# Mutating a nanobody against a PTS sugar transporter subunit IIA

The starting design was a 118-residue nanobody (VHH) modelled against subunit IIA of a PTS sugar transporter from Enterococcaceae. All structures and binding effects described here came from computation, not from experiment.

Target sequence: MRQPILILTHGGWGEHLLASIKMIVGAVEEVYEVPLAPEDNLNDYIERVDQRIKALTWSDQLLILTDIKGGTTSNVALRLSREYQILAISGLNTALLLEAIMKQTAPFTESTGQELLAASQANNVILEIPKIN

Starting design: EVQLVESGGGLVQPGGSLRLSCAASGYTFSTYTNGWYRQAPGKGREFVAAIFQKGFIYYADSVKGRFTISRDNSKNTVYLQMNSLRAEDTAVYYCAALNFAPGGTDYWGQGTQVTVSS

Computed backbone of the complex, before any changes:
């Protein structure tokens, strides 16, 4: 049984990231987005995220991936962590989401956050042409 | 019906190597993502490596450069070559056939113990 992943983004680009990942993996399930639109007020957005969480079934911690540290999406995830067991990680990118998808087969535990962060950070490299002997 | 059987585990010194095999029966590789997961005592199951349906290979950061996943379709067998083993690689290693399509069924092997100790 796959654990849900919730994505919070400014402008809803998470759907395009997910489409790109499906090109690699084929199919993906239990990944959901609540986009923040320019016209949203904070309370309506909090309520929309809360409604999404209430529709999910998960074990241990609910994984929430947000686009940027310090933004409304991250602040909402932190605010809702007072009411739910949430593992929230900012800096959504391809490596972070792909690693999370590979971990959906088991509950997201306390150690999961460091593993995801390590995978995300390792993907940010300066690309080099292999040396020729 | 569908069976995955791991072999090749054992006791090895740090810096050593092991090759795990996963013999599969009852399904075709092209419909599944083939993967290796591991579970250390008191911890949750951790992703190690995968070959996706379309052939893309992905490794957990902790094993990248040391482990190599491969697949032999003619033998219905998945391999994990583990080099430069460390104490933290000690775990039960499970092979998996994962179906990410809606309603898809995942299959798991029984596990093989890998112990890295001096």
């Amino acid at each position: 049984m796959r654990q849900p992943i919730l994505i919070l983004t400014h402008g809803g680009w998470g759907e395009h990231l997910l489409a790109s990942i499906k090109m690699i993996v084929g199919a993906v399930e239990e990944v959901y987005e609540v986009p923040l639109a320019p016209e949203d007020n904070l309370n309506d957005y909090i309520e929309r995220v809360d409604q999404r969480i209430k529709a999910l079934t998960w074990s241990d911690q609910l994984l929430i991936l947000t686009d940027i540290k310090g933004g409304t999406t991250s602040n909402v995830a932190l605010r809702l962590s007072r009411e739910y067991q949430i593992l929230a990680i900012s800096g959504l990118n391809t490596a972070l989401l792909l690693e999370a998808i590979m971990k959906q087969t088991a509950p997201f535990t306390e150690s999961t956050g460091q593993e995801l962060l390590a995978a995300s950070q390792a993907n940010n490299v300066i690309l080099e042409i292999p040396k020729i002997n | 019906e569908v069976q995955l059987v791991e072999s090749g585990g054992g006791l090895v010194q740090p810096g050593g190597s092991l090759r795990l095999s996963c013999a599969a029966s009852g399904y075709t590789f092209s419909t599944y993502t083939n993967g290796w997961y591991r579970q250390a005592p008191g911890k949750g199951r951790e992703f190690v490596a995968a070959i996706f349906q379309k052939g893309f290979i992905y490794y957990a950061d902790s094993v990248k450069g040391r482990f190599t996943i491969s697949r032999d379709n003619s033998k219905n067998t998945v391999y994990l070559q583990m080099n430069s083993l460390r104490a933290e690689d000690t775990a039960v290693y499970y092979c998996a056939a994962l179906n990410f399509a809606p309603g898809g069924t995942d299959y798991w092997g029984q596990g093989t113990q890998v112990t890295v100790s001096s």

Residues are numbered sequentially along each chain, not by an antibody scheme. In CDR2, the binder's Phe52 rested on target Ile24, Val25 and Met102, Phe56 on Ile24, and Tyr58 on Leu98, Glu99 and Met102. In CDR3, Phe100 met target Arg2, Val25, Ala27 and Met102, while Asp106 formed a salt bridge with Arg2. From the framework, Tyr37 hydrogen-bonded to the backbone of target Met102, Phe47 lay against that residue, and Trp108 touched Thr105.

Mutations always refer to the binder. Each candidate was built on and compared with the template, the best design up to that point.

## Candidate 1: Phe52Thr

Phe52 covered target Ile24, Val25 and Met102. With threonine there, the candidate underperformed badly in silico and could not be placed reliably on the target. A small, partly polar side chain probably left this hydrophobic patch poorly filled.

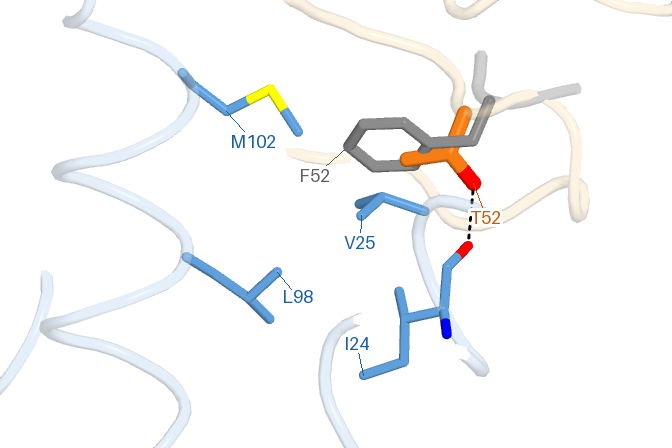
Phe52Thr beside target Ile24, Val25, Leu98 and Met102, with the old side chain gray, the new one orange and target residues blue. Here and below, any dashes link polar atoms that lie close in one sampled model; a bond that most other predictions lack is treated as absent in the text.

## Candidate 2: Phe52Leu/Phe56His

Both phenylalanines touched target Ile24, and Phe52 also reached Val25 and Met102. The pair was predicted to be severely damaging, and no dependable binding mode emerged. Leucine offers less surface and histidine is more polar, so either could have loosened the hydrophobic contact.

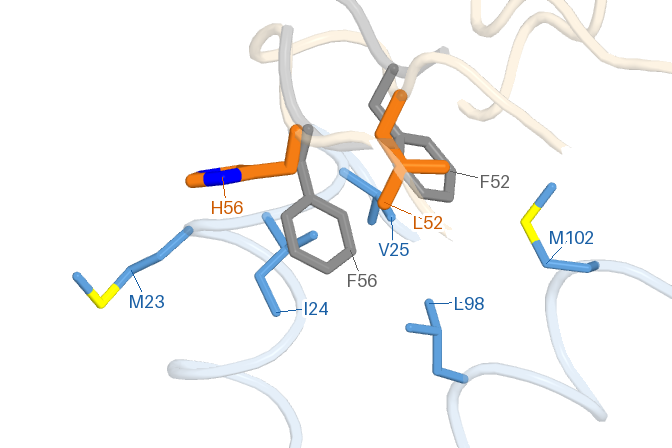
Phe52Leu/Phe56His near target Met23, Ile24, Val25, Leu98 and Met102.

## Candidate 3: Tyr58Phe/Gly103Glu

Tyr58 lay against target Leu98, Glu99 and Met102 and hydrogen-bonded to Glu99, while Gly103 only grazed target Glu29. This candidate ranked lower, with an uncertain placement. Phenylalanine lacks the hydrogen-bonding hydroxyl, and the new glutamate may have been repelled by Glu29. The two effects could not be separated.

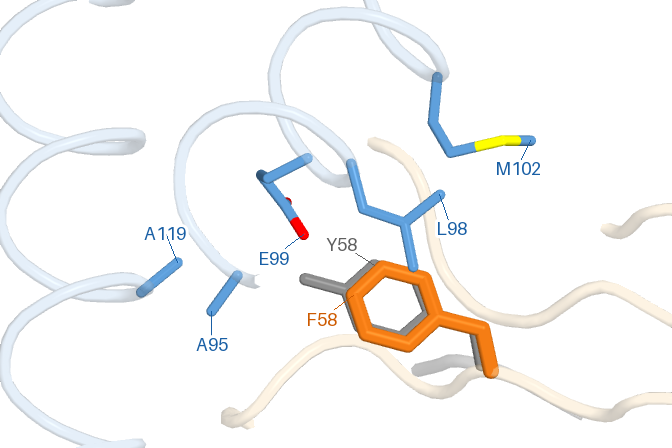
Tyr58Phe with target Ala95, Leu98, Glu99, Met102 and Ala119.

## Candidate 4: Asp106Asn

Asp106 made the salt bridge to target Arg2. Changing it to asparagine sent the design far down the ranking and left no trustworthy model of the complex. Since asparagine is nearly the same size but neutral, the negative charge was probably what mattered.

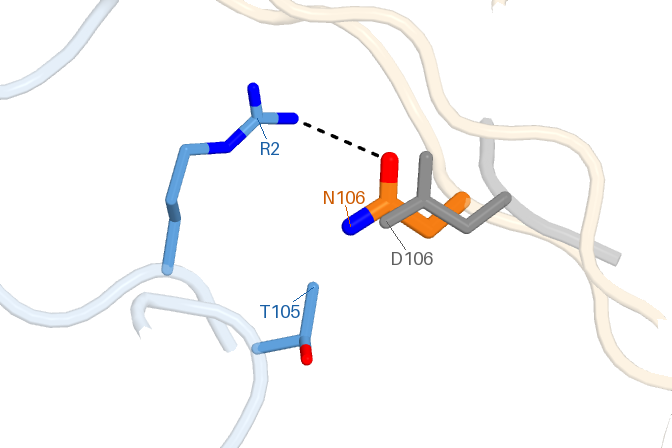
Asp106Asn next to target Arg2 and Thr105.

## Candidate 5: Tyr58Arg/Phe100Lys

Tyr58 sat on target Leu98, Glu99 and Met102, and Phe100 on Arg2, Val25, Ala27 and Met102. The double mutant ranked far lower, and its position on the target was unresolved. Two rings on largely nonpolar surfaces had become flexible cations, and the lysine may also have clashed electrostatically with Arg2.

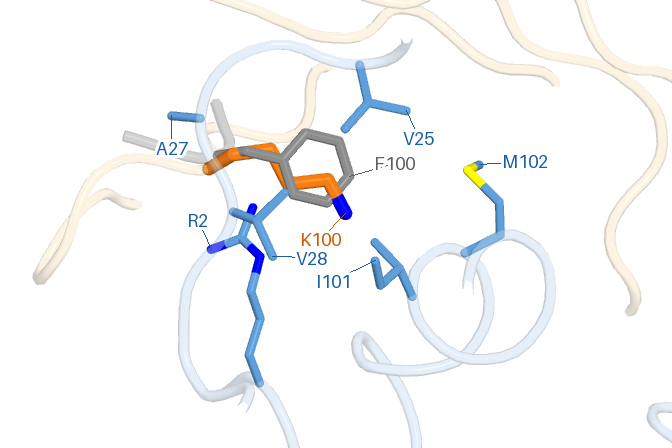
Phe100Lys among target Arg2, Val25, Ala27, Val28, Ile101 and Met102.

## Candidate 6: Tyr58Trp

Here the tyrosine that touched target Leu98, Glu99 and Met102 was enlarged to tryptophan. The candidate outperformed the starting design in silico and became the template. Trp58 kept the Leu98 contact and a hydrogen bond to Glu99, and traded Met102 for Ala95 and Asn123. The indole probably suited this helical surface because it combines a broad face with an NH donor.

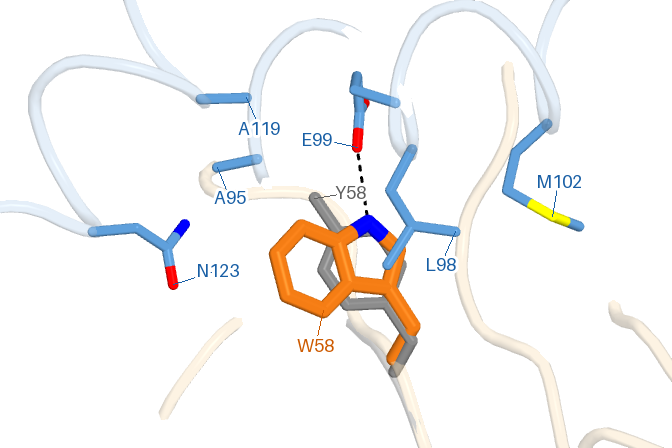
Tyr58Trp against target Ala95, Leu98, Glu99, Met102, Ala119 and Asn123.

## Candidate 7: Leu98Ile/Asp106Pro

The binder's Leu98 brushed target Arg2, Met102 and Thr105, and Asp106 paired with Arg2. The mutations were predicted to be highly damaging, yielding no credible complex. Losing the charge could have been enough, as with Asp106Asn, although proline or the branched isoleucine might also have distorted CDR3.

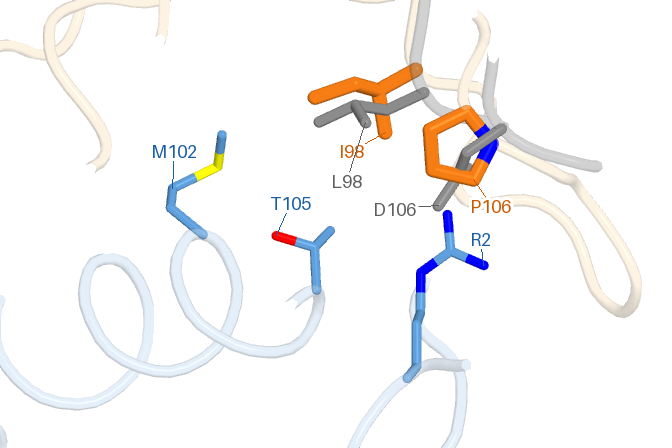
Leu98Ile/Asp106Pro near target Arg2, Met102 and Thr105.

## Candidate 8: Tyr59Lys/Asn99Met

Tyr59 had only marginal contact with target Glu99, as did the binder's Asn99 with target Arg2. The pair was predicted to be tolerated, ranking about level with the template, which was retained. Lys59 stayed peripheral and Met99 made a backbone hydrogen bond to Arg2. Elsewhere, Phe52 lost contact with target Leu98 and Asp61 with target Ala122, so small gains and losses may have cancelled.

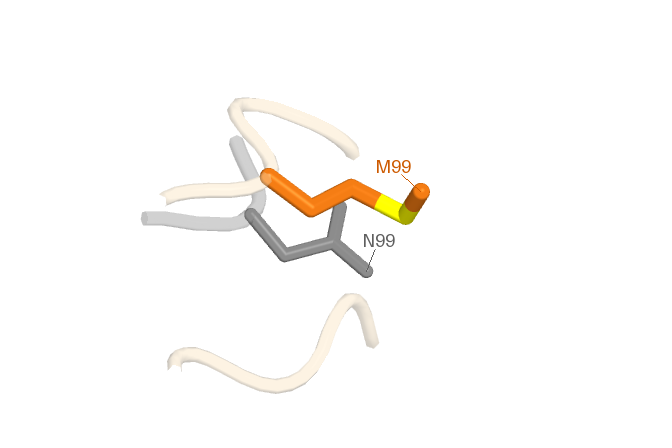
Asn99Met, with no target residue close enough to be drawn.

## Candidate 9: Asn99Met/Phe100Val

Asn99 skimmed target Arg2, while Phe100 in this template leaned on Arg2, Ala27 and Ile101. The combination was predicted to be advantageous and was carried forward with Trp58.

Val100 made no consistent target contact, but Met99 now stretched along target Arg2, Ala27, Val28 and Glu29. The binder's Tyr37 gained target Thr105 and Lys54 hydrogen-bonded to the backbone of target Met23, while Asp61 left Ala122. Removing the ring may have made room for methionine, which had not settled there in candidate 8. Neither mutation was tried alone, so the gain belonged to the pair.

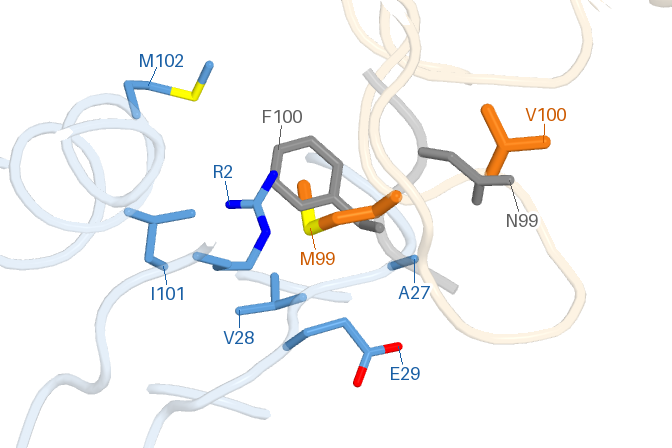
Asn99Met/Phe100Val with target Arg2, Ala27, Val28, Glu29, Ile101 and Met102.

## Candidate 10: Phe56Ile

Phe56 rested on target Ile24. The isoleucine variant underperformed the template in silico. Ile56 still touched Ile24, and Phe52 regained contact with it, but the Lys54 hydrogen bond to target Met23 disappeared. Branching close to the backbone may have fitted poorly here, though the contacts gave no clear explanation.

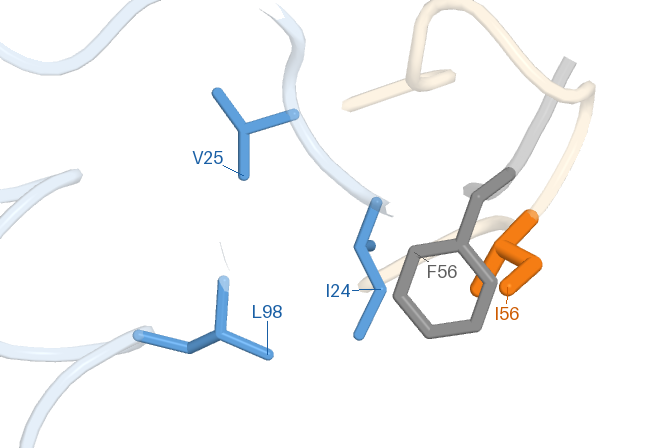
Phe56Ile beside target Ile24, Val25 and Leu98.

## Candidate 11: Phe52Trp/Gly104Tyr

Phe52 contacted target Val25 and Met102 in this template, and Gly104 lay at the fringe of target Glu29. Enlarging both produced a much lower rank and no reliable docking arrangement. Tryptophan may have overfilled the space at 52, or tyrosine may have disrupted a loop shape that needed glycine.

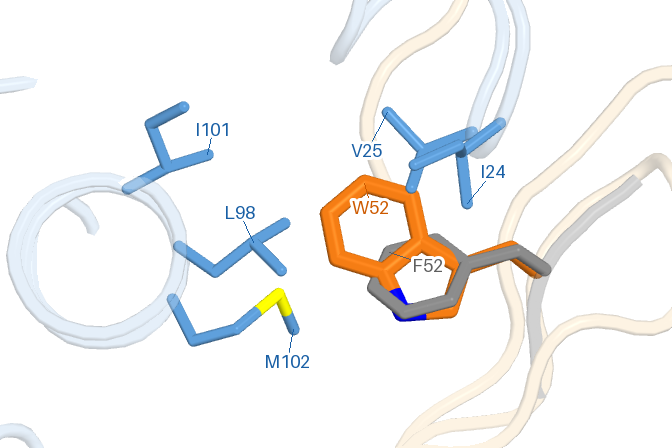
Phe52Trp near target Ile24, Val25, Leu98, Ile101 and Met102.

## Candidate 12: Gln53Pro/Phe56Leu

Gln53 made glancing contact with target Val25, Gly26 and Ala27, and Phe56 sat on Ile24. This candidate ranked higher and replaced the template, keeping Trp58, Met99 and Val100.

Pro53 settled against Val25 and Leu56 held on to Ile24. Phe52 also engaged Ile24, and the binder's Leu98 closed onto target Met102. Proline may have stiffened CDR2 while adding nonpolar surface, but its share could not be separated from leucine's. The Lys54 hydrogen bond was lost here too, so that loss alone was unlikely to explain the Phe56Ile result.

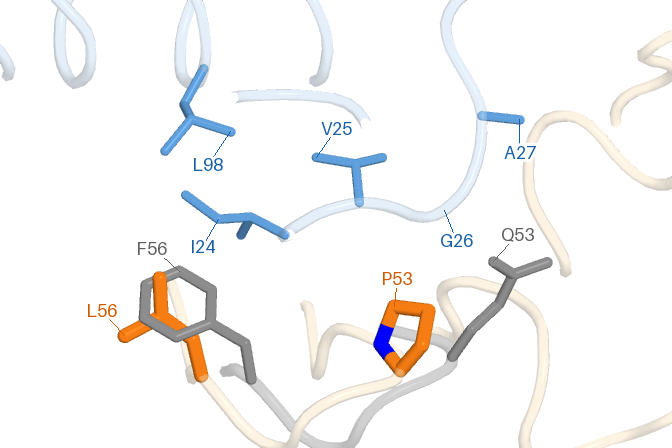
Gln53Pro/Phe56Leu with target Ile24, Val25, Gly26, Ala27 and Leu98.

## Candidate 13: Trp58Ile/Leu98Glu

Trp58 spanned target Ala95, Leu98 and Asn123 and hydrogen-bonded to Glu99, while the binder's Leu98 touched target Met102. In silico, the candidate underperformed by a wide margin, with no convincing placement. Isoleucine has neither the indole's reach nor its donor, and glutamate would put a charge beside a hydrophobic methionine. Both were plausible causes.

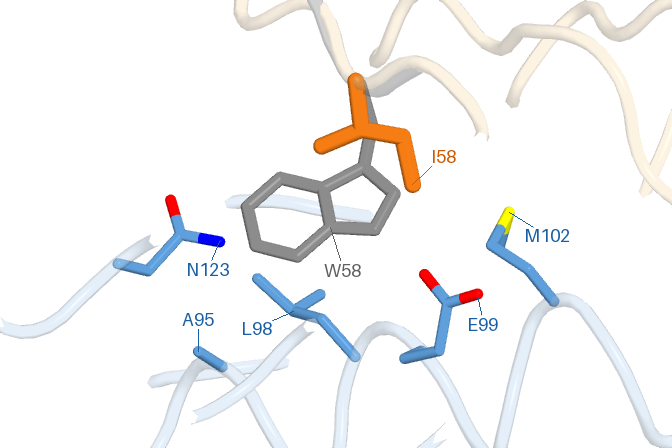
Trp58Ile laid onto the earlier design's pose, with target Ala95, Leu98, Glu99, Met102 and Asn123.

## Candidate 14: Phe52Leu/Trp58Phe

Phe52 now covered target Ile24, Val25, Leu98 and Met102, and Trp58 held Ala95, Leu98, Asn123 and Glu99. Shrinking both was predicted to be very damaging, and the complex could not be modelled with confidence. Reduced hydrophobic coverage, the missing donor for Glu99, or both may have been responsible.

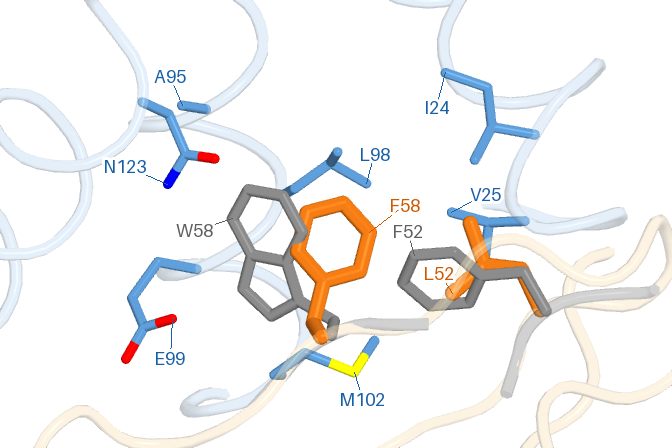
Phe52Leu/Trp58Phe laid onto the earlier design's pose, with target Ile24, Val25, Ala95, Leu98, Glu99, Met102 and Asn123.

## Candidate 15: Trp58Leu

This mutation altered only the tryptophan that lay on target Ala95, Leu98 and Asn123 and bonded to Glu99. It ranked far below the template. Leu58 retained just the contact with target Leu98, and a new hydrogen bond from the binder's Arg45 to the backbone of target Thr105 did not compensate. Hydrophobicity alone appeared insufficient at 58, where breadth and a donor probably both counted.

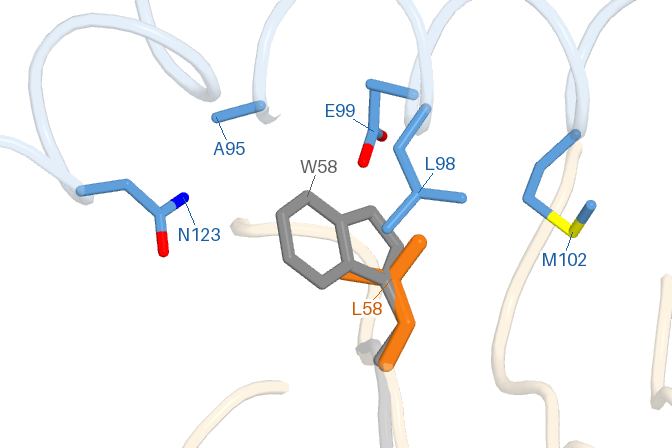
Trp58Leu facing target Ala95, Leu98, Glu99, Met102 and Asn123.

## Candidate 16: Leu98Ile/Asp106Phe

The binder's Leu98 lay against target Met102, and Asp106 was salt-bridged to Arg2. A large drop in rank followed. Phe106 touched target Arg2 and Thr105, but Ile98 only grazed Arg2 and Met102. Val100 reached target Gly26 and Gly103 made a backbone hydrogen bond to Glu29, while Met99 lost Arg2, Ala27 and Val28. CDR3 seemed to have shifted, perhaps for want of its charge anchor, though Ile98 may have contributed.

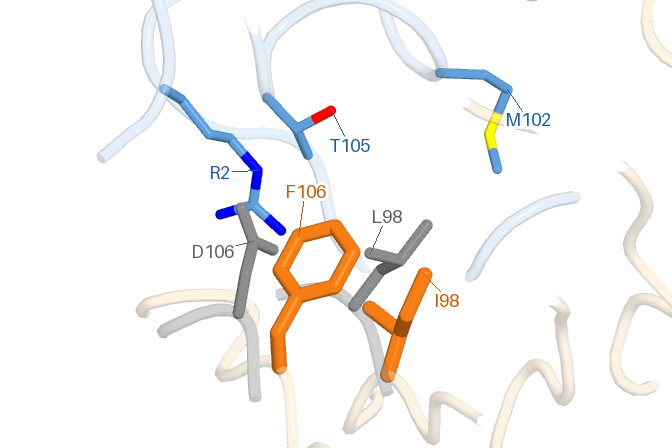
Leu98Ile/Asp106Phe near target Arg2, Met102 and Thr105.

## The final design

Candidate 12 was the best overall. It carried Gln53Pro/Phe56Leu/Tyr58Trp/Asn99Met/Phe100Val, ranked far higher than the starting design, and had a confidently predicted interface.

Final sequence: EVQLVESGGGLVQPGGSLRLSCAASGYTFSTYTNGWYRQAPGKGREFVAAIFPKGLIWYADSVKGRFTISRDNSKNTVYLQMNSLRAEDTAVYYCAALMVAPGGTDYWGQGTQVTVSS

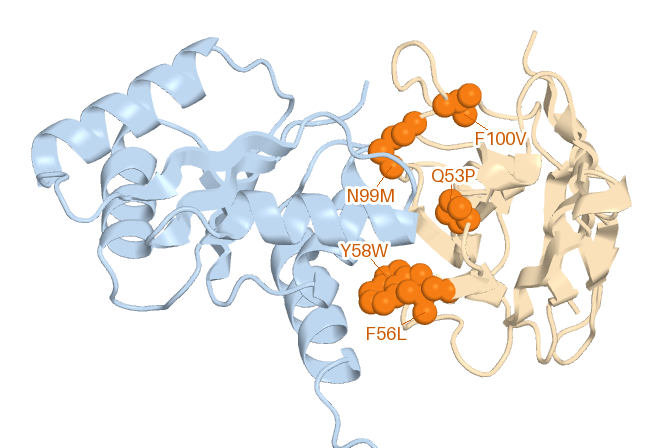
The whole final complex, with the target pale blue, the binder pale orange and the side chains that differ from the start as orange spheres.

## What this target wants from a binder

The predictions favored hydrophobic coverage of target Ile24, Val25, Leu98 and Met102, flanked by polar anchors at Glu99 and Arg2. Single mutations gave the firmest evidence for three binder positions: phenylalanine at 52 over the hydrophobic patch, tryptophan at 58 for a broad face and a donor to Glu99, and aspartate at 106 opposite Arg2.

Two further gains were supported only as pairs. Pro53 with Leu56 suited target Val25 and Ile24, and Met99 with Val100 let a flexible nonpolar chain lie along target Arg2 and Ala27 to Glu29. The binder's Leu98 touched target Met102 but was never varied alone. Thr33, Tyr37, Phe47 and Trp108 completed the modelled interface and went untested.

The predictions argued against neutralizing Asp106, replacing Trp58 with a smaller side chain, and putting threonine at 52 or isoleucine at 56. Less certainly, because the mutations came in pairs, they also disfavored other size changes at 52, charges against the nonpolar surface, and larger residues in place of the binder's Gly103 and Gly104.